# Reading a nanobody interface against a TfoX N-terminal domain

Our target is a TfoX N-terminal domain-containing protein from an unclassified Chloroflexota bacterium, possibly just one domain of it. The site combines greasy strand and loop residues with exposed backbone and a few polar side chains.

Here is the target: MPYNLNLAQRIREILGVRSGLIEKKMFGGVGFLINGNMSCGVLGNDLIVRVGPDRNVSALSQAFAMPFLAPGGKPMAGWVLVALEGLQNDQDLQRWVEQGNEYAQSLPEKK

And here is our starting nanobody: QVQLVESGGGLVQPGRSLRLSCAASGYTVSTYSNAWYRQAPGKQRELVASIFSVGLTAYADSVKGRFTISRDNGKNTVYLQMNSLKPEDTAVYYCNVFGNAYWGQGTQVTVSS

Structure prediction before any mutation:
Amino acid sequence: MPYNLNLAQRIREILGVRSGLIEKKMFGGVGFLINGNMSCGVLGNDLIVRVGPDRNVSALSQAFAMPFLAPGGKPMAGWVLVALEGLQNDQDLQRWVEQGNEYAQSLPEKK
Amino acid sequence: QVQLVESGGGLVQPGRSLRLSCAASGYTVSTYSNAWYRQAPGKQRELVASIFSVGLTAYADSVKGRFTISRDNGKNTVYLQMNSLKPEDTAVYYCNVFGNAYWGQGTQVTVSS
């Protein structure tokens, strides 16, 4: 199944045009990278957000959020999966995307 | 309304297998990520396995290689095949969708001599 194109478009509208922003297609999804660091993405109908380790506990306490288990790996601290049902309101989506942007921008640039 | 009903738990000896089922209604299991969690007495719930809408799967280290999550889209059912069970797998197992939002009632798995 392809990933949710509408959710990806909503993310693009929030991100706008900005320096260092790259979209990368992945199996089953799309990632949005800022300066080479993943900020957020879409996997199927879920949002993936890299909120970072400091925000991990608070992010996981929110409804519709769950830990992201990388395929073949341990839970990735600072990575959260958010179900589409928790993203119906554009403000909610914006708040998640902004957390990913803030964390990605805080990291050293990757080329 | 979303409903999740787990079945297949029981008392088994170490080394044996069980298959848990999660019959889902109110949503289509192939459309969203589904998960199995477990909670042992006195401990917090822990994520055991996930199956993403695209079919990829992921597992906690403690069960990797022994447990397999799967789904049958025709029956709208998610499964957890649990092989080589150990006493530390003793817990109530919960089916889950939409993060913290929807949980089944749970099914008890007890692994003991």
């Amino acid at each position: 199944m392809p990933y949710n194109l509408n959710l990806a478009q909503r993310i693009r509208e929030i991100l706008g045009v900005r320096s260092g922003l790259i979209e990368k297609k992945m199996f089953g999804g799309v990632g949005f990278l800022i300066n080479g660091n993943m900020s957020c993405g879409v996997l199927g109908n879920d949002l993936i957000v890299r909120v970072g380790p400091d925000r991990n506990v608070s992010a996981l306490s929110q409804a519709f959020a769950m830990p992201f288990l990388a395929p073949g790996g341990k839970p990735m601290a600072g990575w959260v999966l958010v179900a589409l049902e928790g993203l119906q309101n554009d403000q909610d989506l914006q708040r998640w995307v902004e957390q990913g942007n803030e964390y990605a921008q805080s990291l050293p640039e990757k080329k | 309304q979303v409903q999740l009903v787990e079945s297949g738990g029981g008392l088994v000896q170490p080394g044996r297998s069980l298959r848990l089922s999660c019959a889902a209604s109110g949503y289509t299991v192939s459309t969203y990520s589904n998960a199995w969690y477990r909670q042992a007495p006195g401990k917090q719930r822990e994520l055991v396995a996930s199956i993403f809408s695209v079919g990829l799967t992921a597992y906690a280290d403690s069960v990797k290689g022994r447990f397999t999550i799967s789904r049958d889209n025709g029956k709208n059912t998610v499964y957890l095949q649990m092989n080589s069970l150990k006493p530390e797998d003793t817990a109530v197992y919960y089916c889950n969708v939409f993060g913290n939002a929807y949980w089944g009632q749970g099914t008890q798995v007890t692994v003991s001599s």

Numbering runs sequentially along each chain, with no antibody scheme. Every structure and interface effect we discuss is computed, not measured.

At the start, the nanobody's F52 rests on target L43, F68, P71 and L81, while its CDR3 lies against target F64. Each candidate carries substitutions in the nanobody and is compared with the parent sequence, our best design so far.

## Y to N at position 102

We begin in CDR3, where Y102 makes no lasting contact with the target. With asparagine, predicted affinity falls sharply. No reliable pose emerges, and the contacts don't explain why.

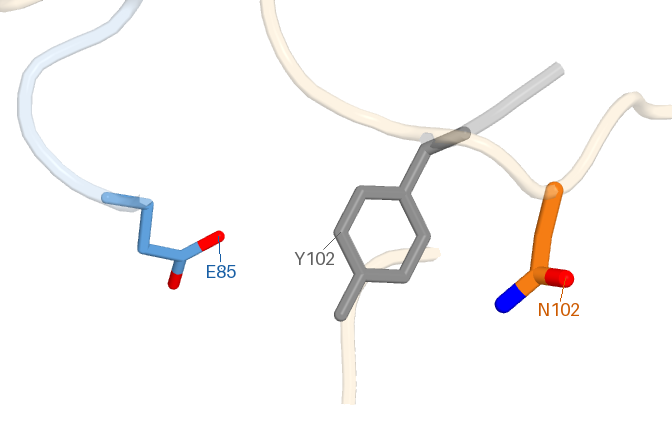
Y to N at position 102 is overlaid on the parent's pose near target E85, with the old side chain gray, the new one orange and target residues blue. These views use one predicted model apiece and draw its polar contacts as dashes; the text follows the consensus of the predictions, so the two can differ.

## S to H at position 53, G to V at position 99

S53 in CDR2 grazes target G44 and N45, and G99 in CDR3 grazes target F64, A65 and M66. This candidate is far less likely to bind, by the model. Its placement is uncertain, and either larger residue could be crowding the target.

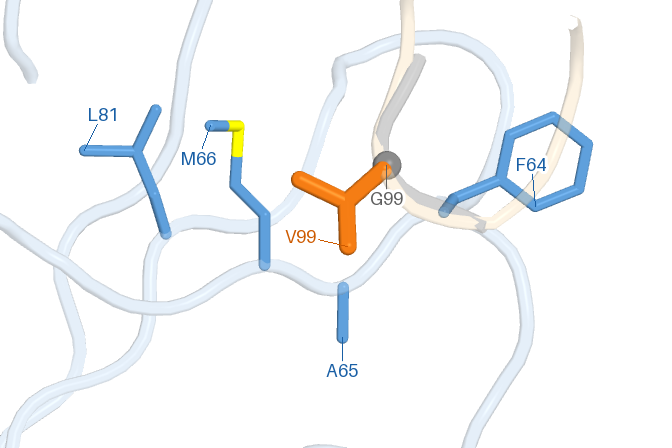
G to V at position 99 is overlaid on the parent's pose beside target F64, A65, M66 and L81.

## V to N at position 54, A to M at position 101

V54 in CDR2 lies against target G28, and A101 in CDR3 against target F64. Together, the substitutions are predicted to boost binding greatly, and this becomes the parent sequence.

N54 now meets target P2, and M101 spans target A63 and F64. The nanobody's N100 gains a hydrogen bond to the target's F64 backbone, although its L56 leaves target F27. Methionine's longer reach plausibly buries more greasy surface, but we cannot divide the credit.

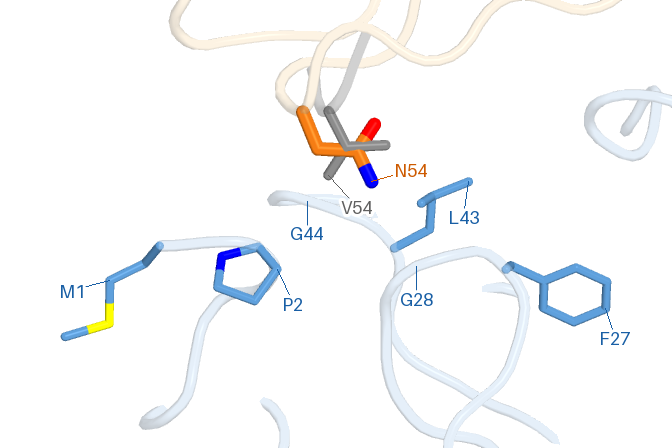
V to N at position 54 appears with target P2, F27 and G28.

## Y to F at position 59, G to D at position 99

Y59 in CDR2 only brushes target L69, while G99 sits lightly against target F64 to M66 and A83. We expect a much weaker binder here. The model finds no dependable pose, perhaps because aspartate puts bulk and charge against a nonpolar patch, though the lost hydroxyl could also matter.

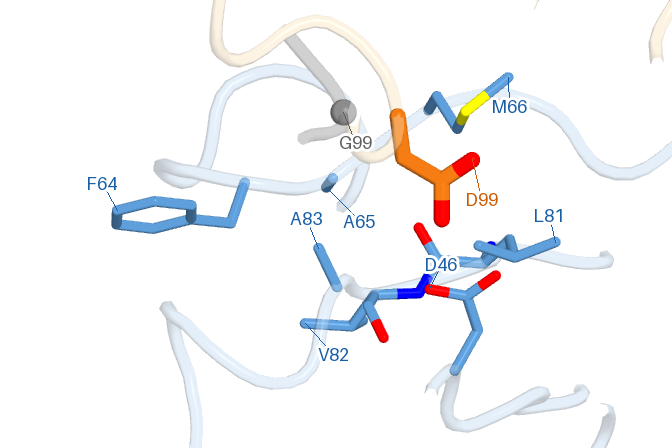
G to D at position 99 is overlaid on the parent's pose near target F64, M66, L81 and A83.

## S to Y at position 53

Now S53, which skims target G44 and N45, changes alone. Predicted affinity drops steeply. There is no trustworthy pose, which suggests that a ring is too large this close to the target's loop.

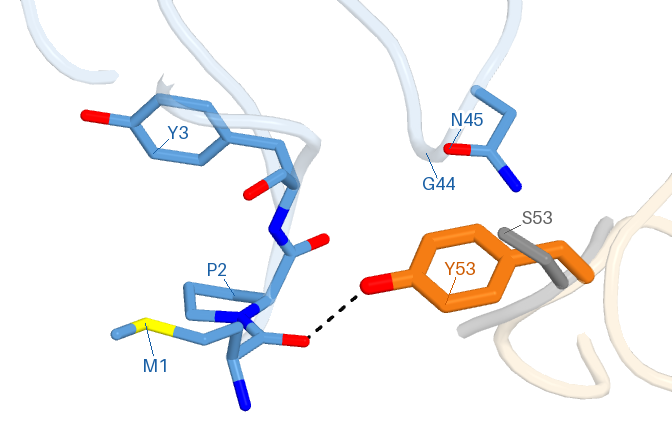
S to Y at position 53 is shown near target P2, G44 and N45.

## F to Y at position 52, N to V at position 54

In CDR2, F52 nestles among target L43, F68, P71 and L81, and N54 touches target P2. Predicted binding is essentially unchanged, so we keep the parent sequence.

Y52 gives up target P71 but hydrogen-bonds to the target's L69 backbone, and V54 returns to target G28. This hints that M101 drove the earlier gain, unless tyrosine is compensating for the lost asparagine.

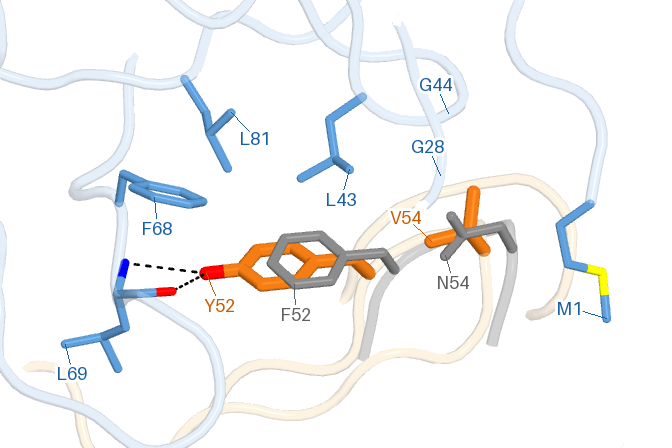
F to Y at position 52 and N to V at position 54 appear with target G28, L43, F68, L69 and L81.

## T to I at position 57, N to K at position 96

T57 in CDR2 has glancing contact with target P71 and G72, as N96 in CDR3 does with target M66. The pair is predicted to diminish binding severely. No convincing complex forms; a charged lysine beside methionine is one possible cause, but neither substitution is isolated.

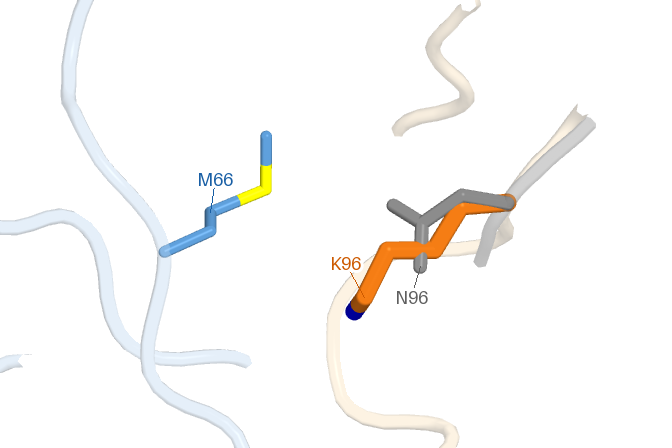
N to K at position 96 is overlaid on the parent's pose beside target M66.

## A to V at position 58

A58 in CDR2 presses its methyl group against target L69. By the model, valine makes binding much less likely. The pose becomes uncertain, probably because a branched side chain needs more room than this contact offers.

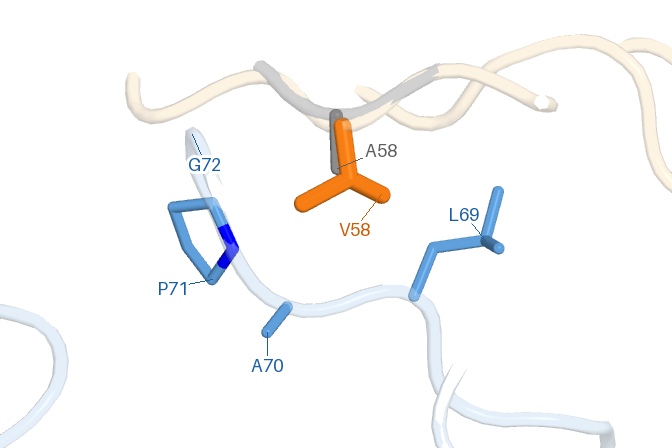
A to V at position 58 is overlaid on the parent's pose beside target L69 to G72.

## F to Y at position 98

F98 in CDR3 leans on target F64, A83 and E85. Add a hydroxyl, and predicted affinity falls a long way. Y98 keeps only the contact with target E85, so the extra polar group may displace the ring from its nonpolar neighbors.

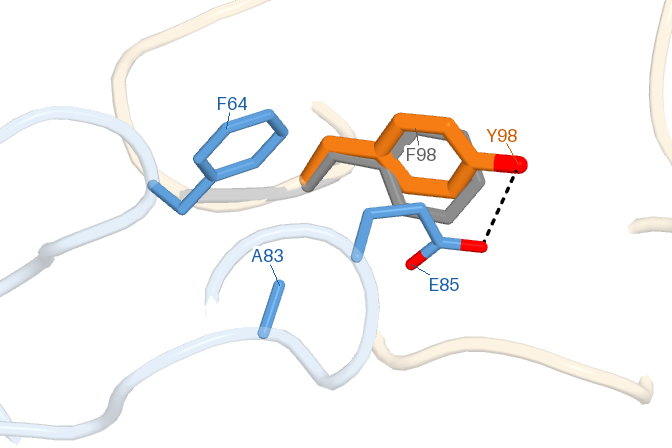
F to Y at position 98 is shown with target F64, A83 and E85.

## N to T at position 54, F to Y at position 98

N54 touches target P2, and F98 again starts against target F64, A83 and E85. This candidate is expected to be a far weaker binder. It has no reliable pose, and since Y98 is costly alone, we learn little about threonine.

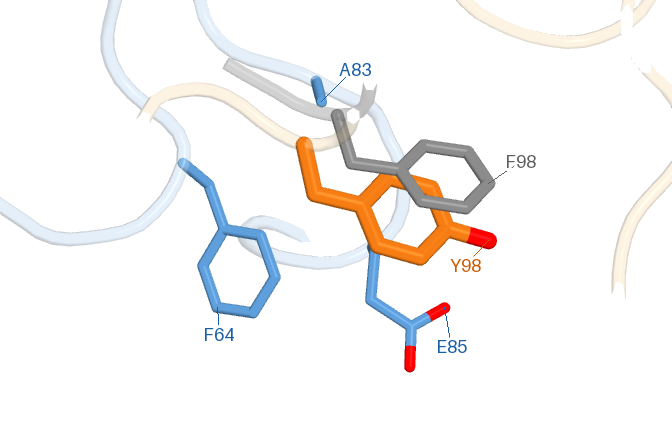
F to Y at position 98 appears in this double substitution beside target F64, A83 and E85.

## F to D at position 98, M to W at position 101

F98 and M101 share target F64, with M101 also covering target A63. Changing both is predicted to diminish binding heavily. The model cannot settle on a pose; aspartate might repel target E85, or tryptophan might be too bulky.

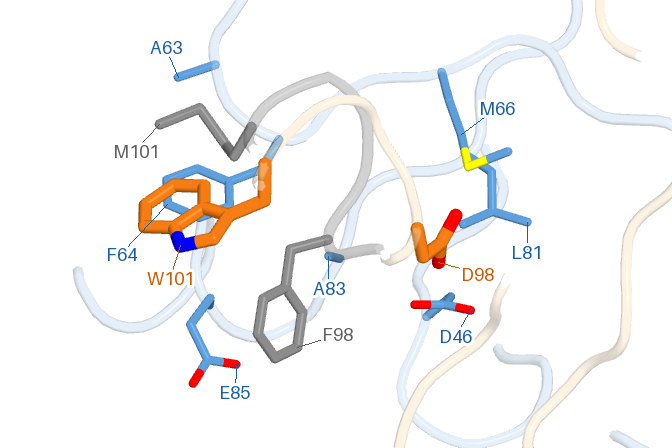
F to D at position 98 and M to W at position 101 are overlaid on the parent's pose near target A63, F64, A83 and E85.

## F to L at position 98

Leucine stays greasy but removes the ring that meets target F64, A83 and E85. Predicted affinity plunges. With no credible pose to inspect, we can only infer that hydrophobicity alone is insufficient here.

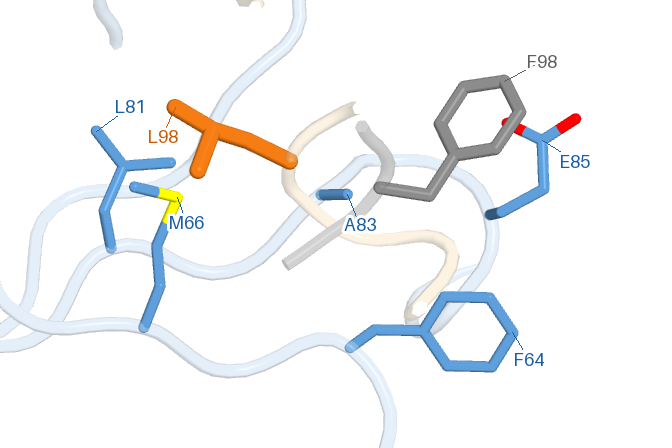
F to L at position 98 is overlaid on the parent's pose near target F64, A83 and E85.

## F to G at position 98

Glycine removes the whole side chain from target F64, A83 and E85. The result is expected to be a stronger binder, and it becomes our parent sequence.

G98 only just reaches target F64 and A83. Over in CDR2, however, N54 gains a hydrogen bond to the target's F27 backbone, and L56 regains that residue. Perhaps glycine lets the nanobody settle in a way the larger residues prevent, though the local contacts don't explain the gain.

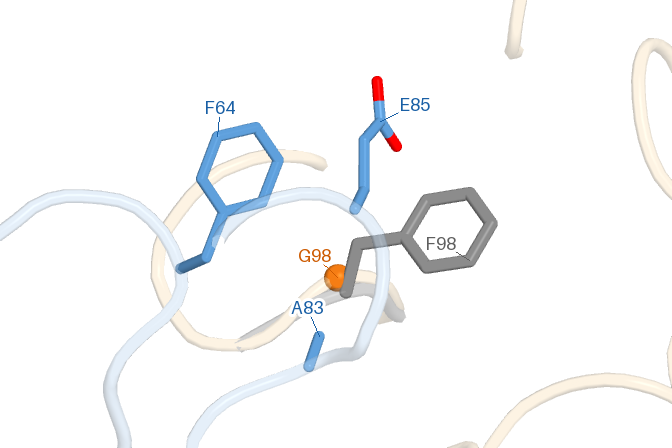
F to G at position 98 is shown with target F64, A83 and E85.

## A to G at position 58

We return to A58 and its contact with target L69. Glycine leaves the nanobody far less likely to bind, by the model. G58 hardly reaches the leucine, so with valine also disfavored, a single methyl appears to be the best fit tried.

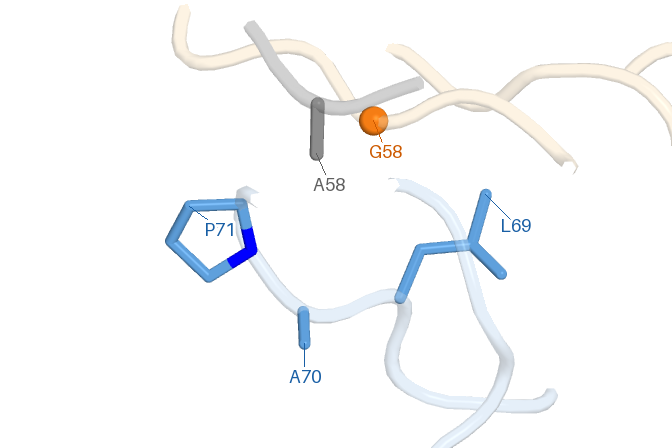
A to G at position 58 appears beside target L69, A70 and P71.

## Y to R at position 32

Y32 in CDR1 has no persistent partner on the target. With arginine, predicted affinity holds about level, and the parent sequence stays.

R32 lies against target L84 and forms a salt bridge with target E85, while framework L47 loses target M66. That loss, or the cost of stripping water from the charges, may cancel the benefit.

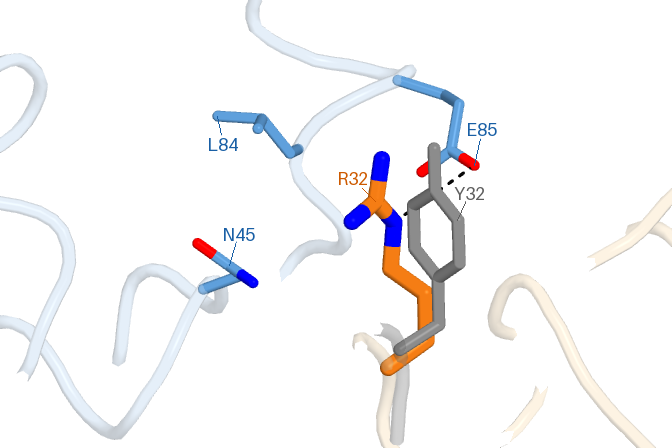
Y to R at position 32 is shown with target N45, L84 and E85.

## S to V at position 33, Y to E at position 102

S33 in CDR1 hydrogen-bonds to target D46, and in this parent Y102 hydrogen-bonds to target E85. A much weaker binder is expected. No firm pose emerges; valine cannot make serine's bond, and glutamate would face a like charge, so either could be responsible.

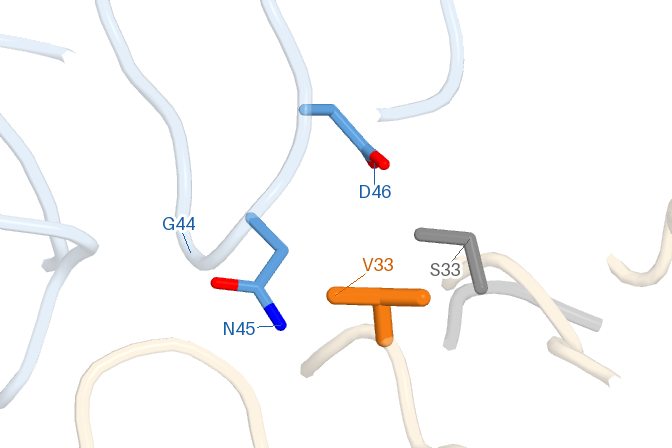
S to V at position 33 appears with target G44, N45 and D46.

## S to A at position 53, L to E at position 56

In CDR2, S53 now hydrogen-bonds to the target's N45 backbone, and L56 sits against target F27 and P71. Predicted binding suffers greatly. The pose is again unreliable, plausibly because we remove a hydroxyl and put a charge on a greasy patch.

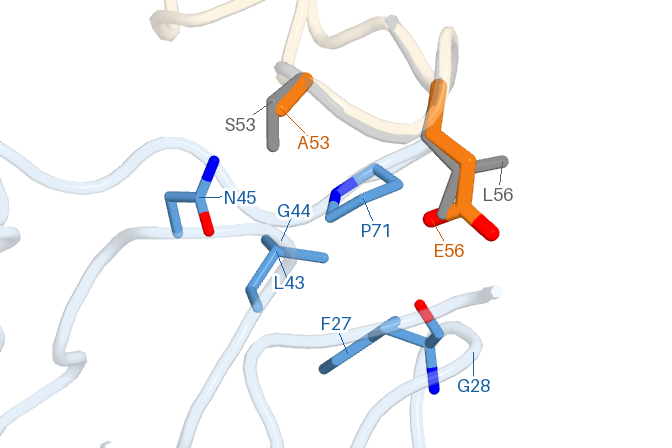
S to A at position 53 and L to E at position 56 are overlaid on the parent's pose near target F27, N45 and P71.

## What this target wants

Our best design carries V to N at position 54, F to G at position 98 and A to M at position 101. Its modelled interface is confident, and it is predicted to bind far more strongly than the starting nanobody.

Here is its sequence: QVQLVESGGGLVQPGRSLRLSCAASGYTVSTYSNAWYRQAPGKQRELVASIFSNGLTAYADSVKGRFTISRDNGKNTVYLQMNSLKPEDTAVYYCNVGGNMYWGQGTQVTVSS

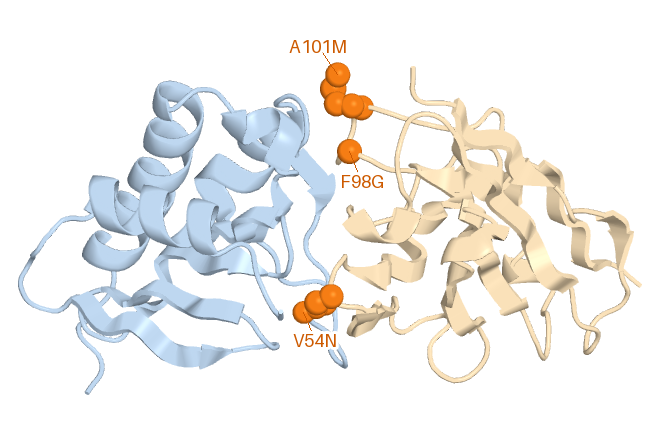
The final complex shows the target in pale blue and the nanobody in pale orange, with substituted side chains as orange spheres.

The predictions favor well-fitted nonpolar contacts: an aromatic at 52 against target L43, F68 and L81, alanine at 58 and L47 on target L69, leucine at 56 on target F27 and P71, and methionine at 101 over target A63 and F64.

Around these, the favored design places hydrogen bonds. S33 meets target D46, and Y102 meets target E85. S53 and N54 reach the target's backbone at N45 and F27, while N100 reaches it at L60, Q62 and F64.

Glycine is the preferred residue tried at 98, and the one to keep at 99. The predictions discourage bulk at 53, any size change tested at 58, and tyrosine or leucine at 98. They also caution against acidic residues beside greasy patches or target E85, although those appear only in paired substitutions.